Side-chain swaps in a nanobody modelled against a cytochrome c family protein

The surface covered by the nanobody comprised two helical stretches and an adjoining loop of the target, a cytochrome c family protein from Pseudomonadota. It combined exposed aliphatic side chains with several acidic ones. All structures and binding effects described here were computed, and none was measured.

Target sequence: MKRLVFIAGGGAALIGAALYAYTTVSAETDRVVLKDTDPVIVALGASVYEANCASCHGANLEGQANWRSPDEDGRLPAPPHDETGHTWHHDGDTLFRLTKYGTGALIGDPDYASNMPIYEGVLSDEEIIAVLSYIKSTWPDDVRARHDEMENRQ

Starting nanobody sequence: QVQLVETGGGLVQAGGSLRLSCVASGGTFSTFIMGWFRQAPGKERDFVAGILPRVGRTYYQDSVKGRFTISRDNAKNTVYLQMNSLKPEDTAVYYCKALTNLLGRRRGDEDVWGRGTLVTVSS

Folding the sequences together gives this model.
Amino acid sequence: MKRLVFIAGGGAALIGAALYAYTTVSAETDRVVLKDTDPVIVALGASVYEANCASCHGANLEGQANWRSPDEDGRLPAPPHDETGHTWHHDGDTLFRLTKYGTGALIGDPDYASNMPIYEGVLSDEEIIAVLSYIKSTWPDDVRARHDEMENRQ
Amino acid sequence: QVQLVETGGGLVQAGGSLRLSCVASGGTFSTFIMGWFRQAPGKERDFVAGILPRVGRTYYQDSVKGRFTISRDNAKNTVYLQMNSLKPEDTAVYYCKALTNLLGRRRGDEDVWGRGTLVTVSS
């Protein structure tokens, strides 16, 4: 007789905990979506890019020569941010986290070596979203549309 | 709904100064990214200056750096554009713009413009 009471109580508690976790996770999972059509954030992003990104990624987003091959220190040169690179293969939220926290934090490898700065505490969230929105705004229409489809599937 | 009203435009001699104001109503102004744009006759609307909410960092088009200053007063829900050393090339309708929702999926709700104020710089 005592066993049936515990089974009923245990089931209700598990359902309650799952609902609580679901609602908490959903409230905290708002994702960054790039705003490549908003003229104020794109203009802000162009300025942020010139000041923080262009010296390595190129004023025309073309990246550095031989960007697919490691340098003498085993580190990769800055890739293009135009359609010839891989930036558009990632959604806005992933690009935001890479820019703010670095690749090592994203992949769980604190020893990952990179020439790209980590922008946490250097650029605000608004500035990071602005520069990524600017980069996307420069892509050809078909690339931007494909990226929109990837972001909408989230 | 957020609304923006620009004032302070007018006719000024080259080398003169004007101060534009943009008063916002609705929403939480202190969280908005604010900007000024201008449209000369027959031209596209061009960025002039922008200002962030929290840190208040400012950004300028190269042609206005050192001459124009954007600022905000959150207590008055107002953004300003101080325009000094004005040139005939600065002649345009000046528009205030707000970006009201940065995060999430509310892209369409962020497109807030004022009606504009005309600035004419005579030679």

Residues are numbered sequentially along each chain, not by an antibody convention. In the starting model, the nanobody's framework and three binding loops (CDR1 to CDR3) met the target's helical stretches at Pro39 to Val48 and Glu126 to Ile129, and its loop at Leu34 to Asp38. A script made each design by swapping binder residues in the running best, initially the starting nanobody.

With the running best as the baseline, Arg57Gln, Tyr59Arg and Leu102Ser together sharply lowered predicted affinity. In CDR2, Arg57 had formed a salt bridge with the target's Glu127, while Tyr59 had hydrogen-bonded to that glutamate and rested on Leu44, Ser47 and Val48. Leu102 in CDR3 had covered the target's Glu126 and Ile129. The variant could not be placed reliably. Loss of nonpolar contact with both helices was a plausible cause, although no single swap could be blamed.

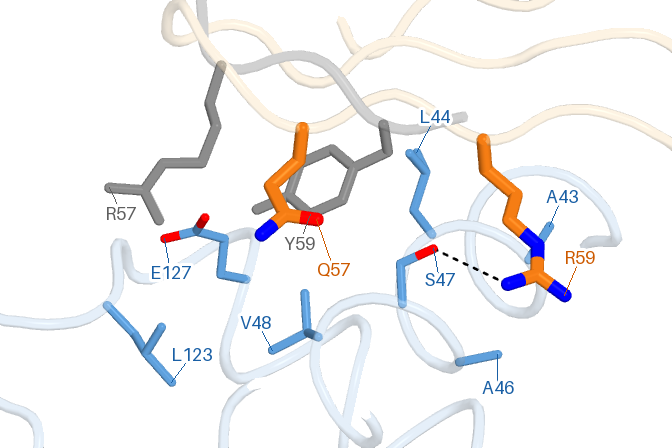
Tyr59Arg and Arg57Gln near the target's Leu44, Ser47, Val48 and Glu127, with old side chains in gray, new ones in orange and target residues in blue. Here and below, any dashes link polar atoms that lie close in one sampled model; only those that persist from model to model count as bonds in the text.

Gly35Leu, Asn101Asp and Gly104Ser in combination were predicted to strongly disfavor complex formation. The binder's Gly35 in CDR1 had only grazed the target's Val40. In CDR3, Asn101 and Gly104 had lightly touched the target's Lys35, with Gly104 also near its Arg31 and Val33. No dependable binding geometry emerged. Such faint contacts did not explain the loss, though replacing glycines can crowd neighbors or restrict a backbone.

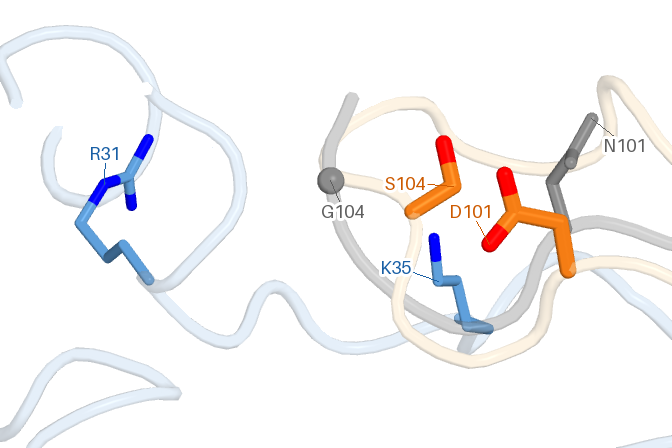
Gly104Ser and Asn101Asp beside the target's Arg31 and Lys35.

Computationally, the binder carrying Leu102Phe and Arg105Tyr bound very unfavorably compared with the running best. Of these CDR3 residues, Leu102 had sat against the target's Glu126 and Ile129, whereas Arg105 had merely brushed its Val33 and Gln154. The variant's position on the target was uncertain. A rigid ring may have fitted poorly in the leucine's place, and removing an arginine may have mattered on an acidic surface.

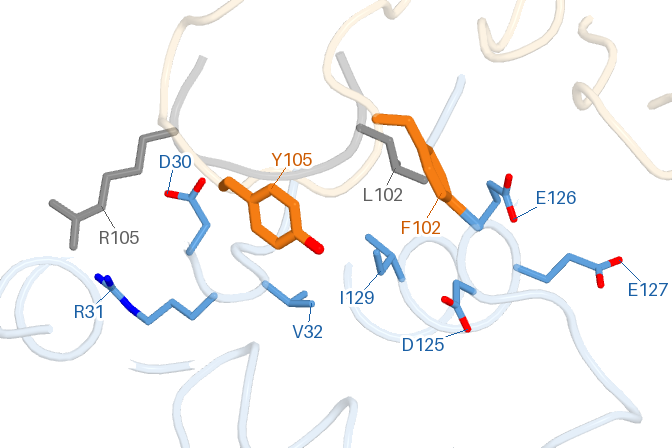
Leu102Phe and Arg105Tyr with the target's Asp30 to Val32, Asp125 to Glu127 and Ile129.

Predicted affinity after Arg57Ala, Leu103Tyr and Arg107Lys was improved. In CDR3, Tyr103 settled against the target's Val32 and Ile129, which the leucine had scarcely reached. Ala57 gave up the salt bridge to the target's Glu127. Arg107 had bonded to the backbone of the target's Leu34 and paired with Asp36 and Glu151, but had also lain near the like-charged Lys136; Lys107 made no persistent contact in this model. The larger ring at 103 or relief of repulsion could have outweighed the lost bridges, but the effects were not separated. All three swaps entered the running best.

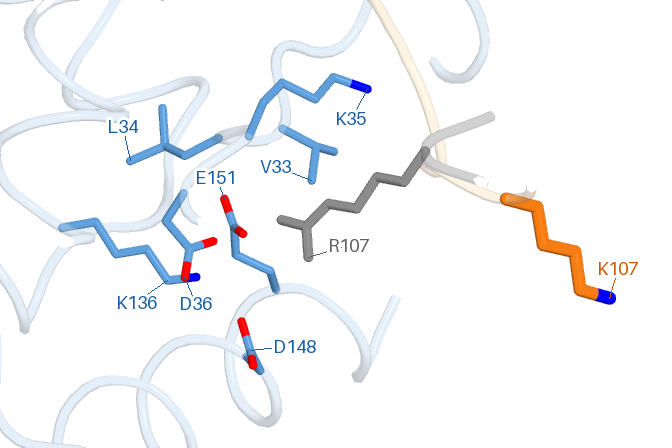
Arg107Lys near the target's Val33 to Asp36, Lys136, Asp148 and Glu151.

In this updated binder, Leu99Ile greatly reduced predicted binding. Leu99 in CDR3 had nestled against the target's Asp38 and Ile41, and the variant had no reliable placement. Isoleucine matches leucine in size and hydrophobicity but branches closer to the backbone, so this isolated swap suggested a requirement for shape, either at the contact or within the loop.

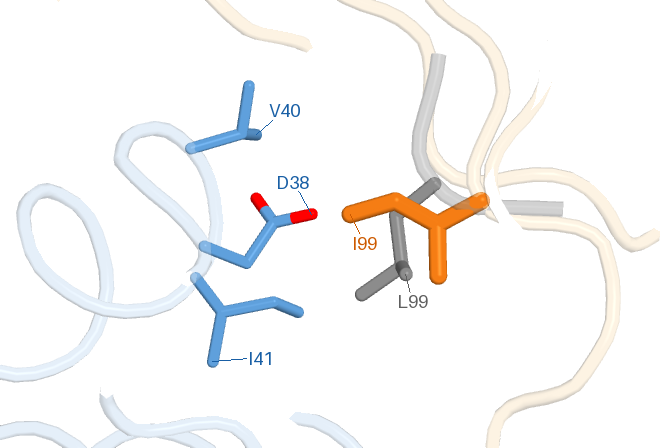
Leu99Ile beside the target's Asp38, Val40 and Ile41.

Carrying Ile33Tyr and Leu102Gln, the binder was severely impaired in predicted binding relative to the running best. Ile33 in CDR1 had contacted the target's Val40, Ile41 and Glu126, and Leu102 had adjoined its Glu126 and Ile129. The model could not settle on a complex. Tyrosine may have been too bulky at 33, or glutamine too polar beside the target's Ile129.

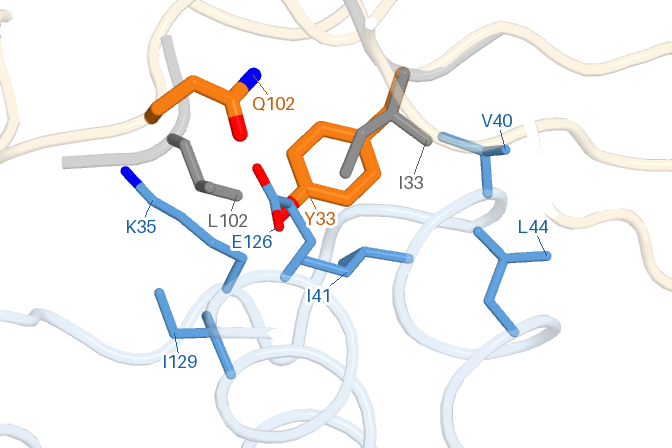
Leu102Gln and Ile33Tyr, laid onto the earlier design's pose, near the target's Val40, Ile41, Glu126 and Ile129.

Against the same baseline, Leu52Lys with Arg106Tyr lowered predicted affinity by a wide margin. Leu52 in CDR2 had lain along the target's Glu126 and Glu127, while Arg106 in CDR3 had only skimmed the target's Lys35. No trustworthy arrangement was found. Lysine might seem suited to two glutamates, but their side chains also have nonpolar stems, which the leucine may have been covering. The swap at 106 could also have contributed.

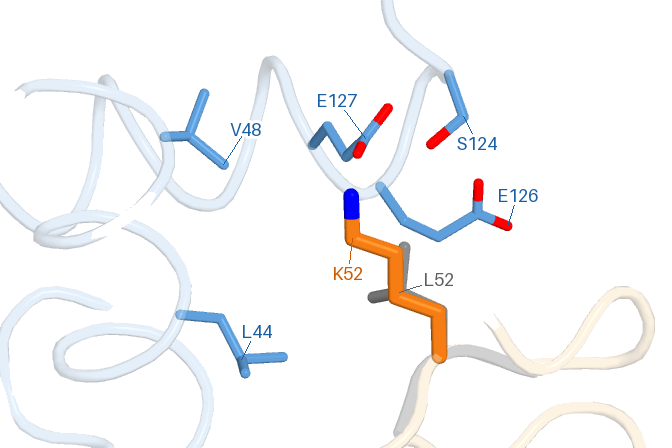
Leu52Lys, superimposed on the earlier design's pose, with the target's Leu44, Glu126 and Glu127.

Gly50Pro with Arg105Tyr likely disfavored complex formation, with a large computed loss. Gly50 in CDR2 had been in marginal contact with the target's Leu44, and Arg105 with its Lys35 and Asn152. The variant's placement was unresolved, and the old contacts offered little explanation. Proline may have distorted the backbone, although Arg105Tyr had now appeared in two unfavorable designs.

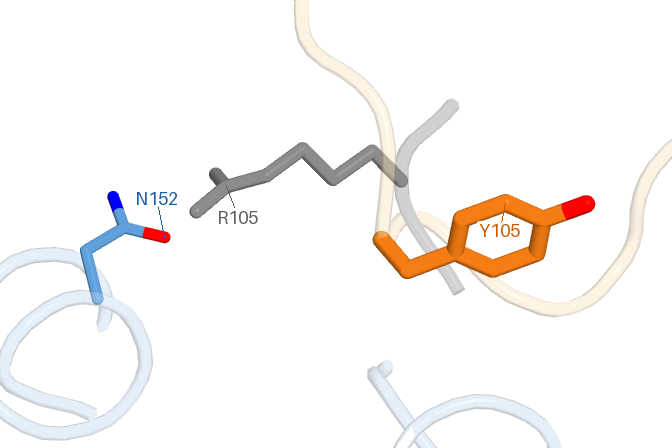
Arg105Tyr, laid onto the earlier design's pose, near the target's Asn152.

In the calculations, the binder carrying Ile33Val and Pro53Val bound favorably compared with the running best. The binder's Val33 kept the contacts with the target's Val40 and Ile41 but no longer reached Glu126. Val53 in CDR2 also lost the proline's contact with that glutamate. Meanwhile, Tyr103 gained a hydrogen bond to the target's Glu126, Leu102 reached its Ile41, and Leu99 reached its Lys35. The pair may have made room for CDR3 to seat more closely, and both swaps were carried forward.

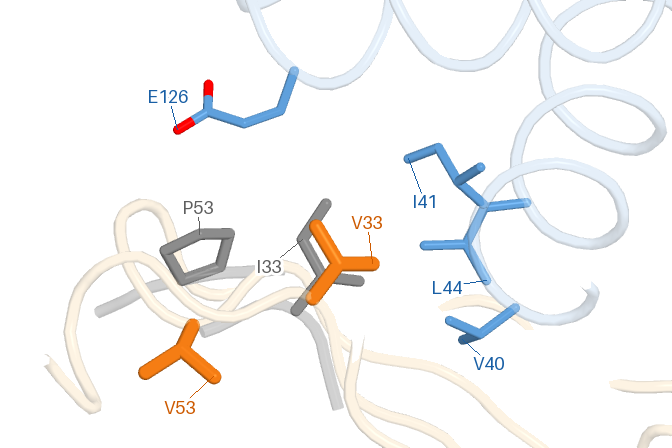
Ile33Val and Pro53Val with the target's Val40, Ile41, Leu44 and Glu126.

Modelled affinity after Gly35Asp and Leu52Asn was much reduced. The binder's Gly35 had been at the edge of the target's Val40, and Leu52 now spanned the target's Leu44, Glu126 and Glu127. The variant lacked a credible docked structure. Both swaps put polar groups beside aliphatic target residues, where shedding water may have gone uncompensated.

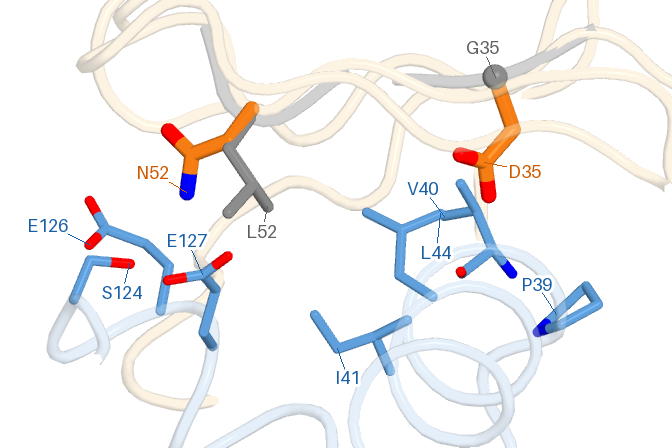
Leu52Asn and Gly35Asp, overlaid on the earlier design's pose, near the target's Val40, Leu44, Glu126 and Glu127.

In this binder, Lys97Leu with Tyr103Val markedly reduced computed binding. Lys97 in CDR3 had formed a salt bridge with the target's Asp38 and leaned on Pro39 and Val40; leucine retained only the Val40 contact. Val103 lost the hydrogen bond to the target's Glu126 and made only glancing contacts, including with Ile129. The binder's Asp111 came near the like-charged target Asp38, and Leu99 and Asn101 lost their hold on the target's Lys35. Removing polar partners from two acidic sites probably contributed.

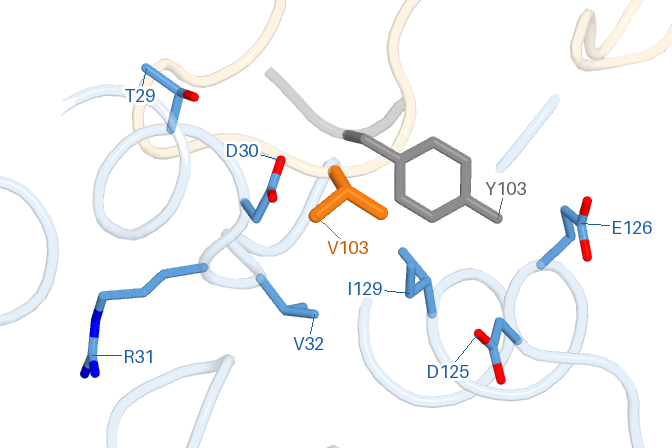
Tyr103Val with the target's Thr29 to Val32, Glu126 and Ile129.

Carrying Leu52Ile, the binder was improved in predicted binding relative to the running best. Isoleucine touched the same target residues as leucine: Leu44, Glu126 and Glu127. The contacts therefore did not explain the gain, though different branching may have fitted the site better or steadied CDR2. This swap was retained, in contrast to the same exchange at 99.

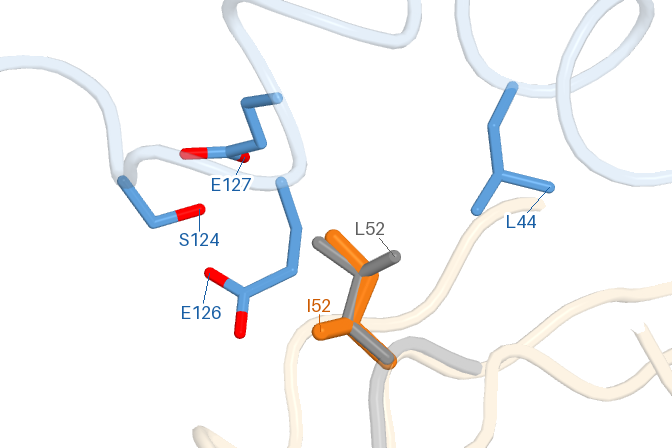
Leu52Ile beside the target's Leu44, Ser124, Glu126 and Glu127.

From this new baseline, Lys97Tyr, Tyr103Leu and Gly104Lys steeply lowered predicted affinity. Tyr97 replaced the salt bridge to the target's Asp38 with a hydrogen bond and lost Pro39. Leu103 lay against the target's Asp125 and Glu126, without the tyrosine's hydrogen bond or Ile129 contact. Lys104 lost the glycine's backbone hydrogen bond to the target's Lys35. The binder's Val55 and Leu102 gained contacts with the target's Ser124 and Lys35, respectively, but Leu99 and Asn101 released Lys35, and Phe47 left the target's Leu44. The pattern suggested that CDR3 had loosened from the target's loop.

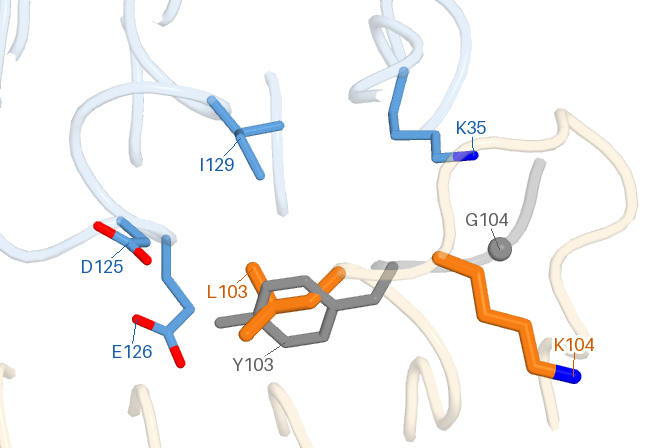
Tyr103Leu and Gly104Lys near the target's Lys35, Asp125, Glu126 and Ile129.

Ala57Arg was predicted to leave complex formation essentially unaffected. Alanine had hardly touched the target's Glu127, whereas the restored arginine lay against it and re-formed the salt bridge. That attraction may have been offset by the cost of desolvating and ordering a flexible side chain. The running best kept Ala57.

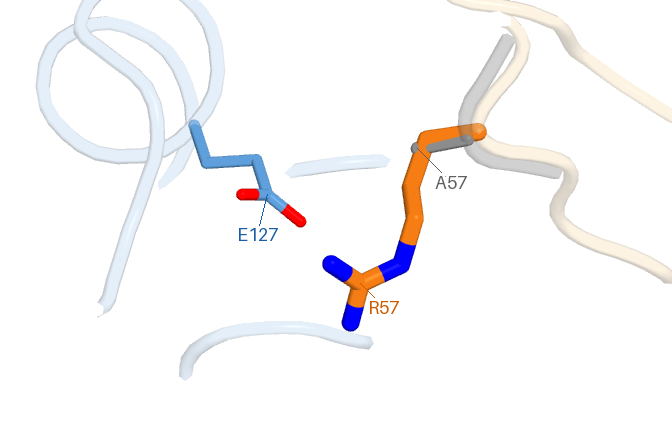
Ala57Arg beside the target's Glu127.

Computationally, the binder carrying Ile52Arg bound far less favorably than the running best. Isoleucine had covered the target's Leu44, Glu126 and Glu127, and with arginine no convincing complex was obtained. This single swap, consistent with the lysine and asparagine designs, suggested that position 52 needed compact nonpolar bulk despite the nearby acids.

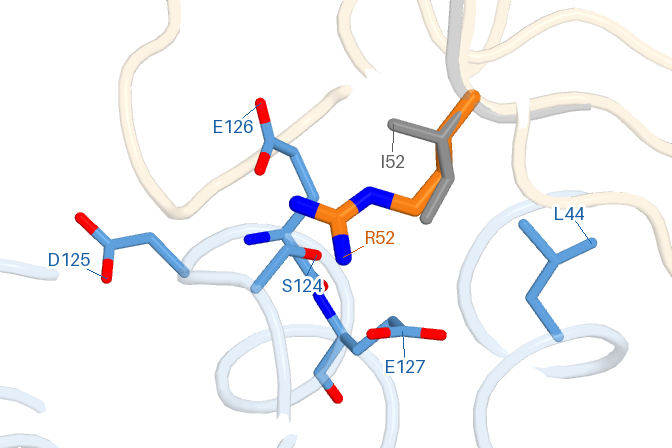
Ile52Arg, laid onto the earlier design's pose, with the target's Leu44 and Ser124 to Glu127.

The best design overall carried Ile33Val, Leu52Ile, Pro53Val, Arg57Ala, Leu103Tyr and Arg107Lys. It was predicted to bind far better than the starting nanobody, with a confidently modelled interface.

Final nanobody sequence: QVQLVETGGGLVQAGGSLRLSCVASGGTFSTFVMGWFRQAPGKERDFVAGIIVRVGATYYQDSVKGRFTISRDNAKNTVYLQMNSLKPEDTAVYYCKALTNLYGRRKGDEDVWGRGTLVTVSS

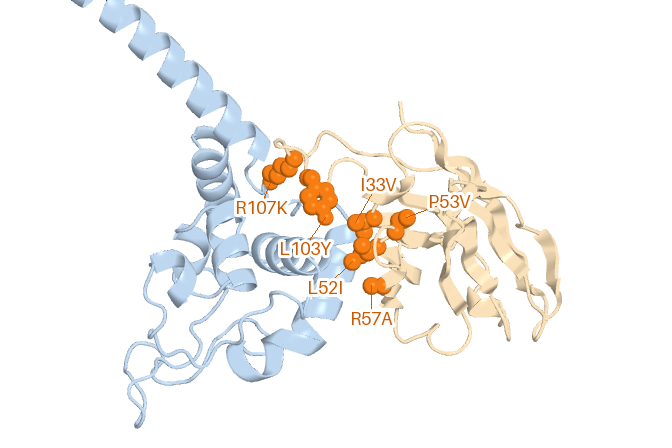
The whole final complex, with the target in pale blue, the binder in pale orange and side chains that differ from the start as orange spheres.

Overall, the predictions favored closely fitted aliphatic side chains over the target's helices: the binder's Val33 on Val40 and Ile41, Ile52 on Leu44 and the adjacent glutamates, Leu99 on Ile41, and Leu102 on Ile41 and Ile129. The framework aromatics Phe37, Phe47 and Trp113, which were never varied, joined Tyr59 in covering the target's Pro39 to Val48 stretch.

The favored polar contacts paired the binder's Lys97 with the target's Asp38, Tyr103 and Arg54 with Glu126, and Tyr59 with Glu127. Backbone hydrogen bonds linked the binder's Asn101, Gly104 and Arg106 to the target's Lys35. In the final model, Lys107 also bridged to the target's Asp36 and Asp148, though it lay near Lys136. A salt bridge from position 57 was dispensable.

The predictions argued most directly against arginine at binder position 52 and isoleucine at 99. With less certainty, because these swaps came in combinations, they also disfavored lysine or asparagine at 52, tyrosine at 33, 105 or 106, and replacement of Tyr59, Lys97, Leu102, Tyr103 or the glycines at 35, 50 and 104.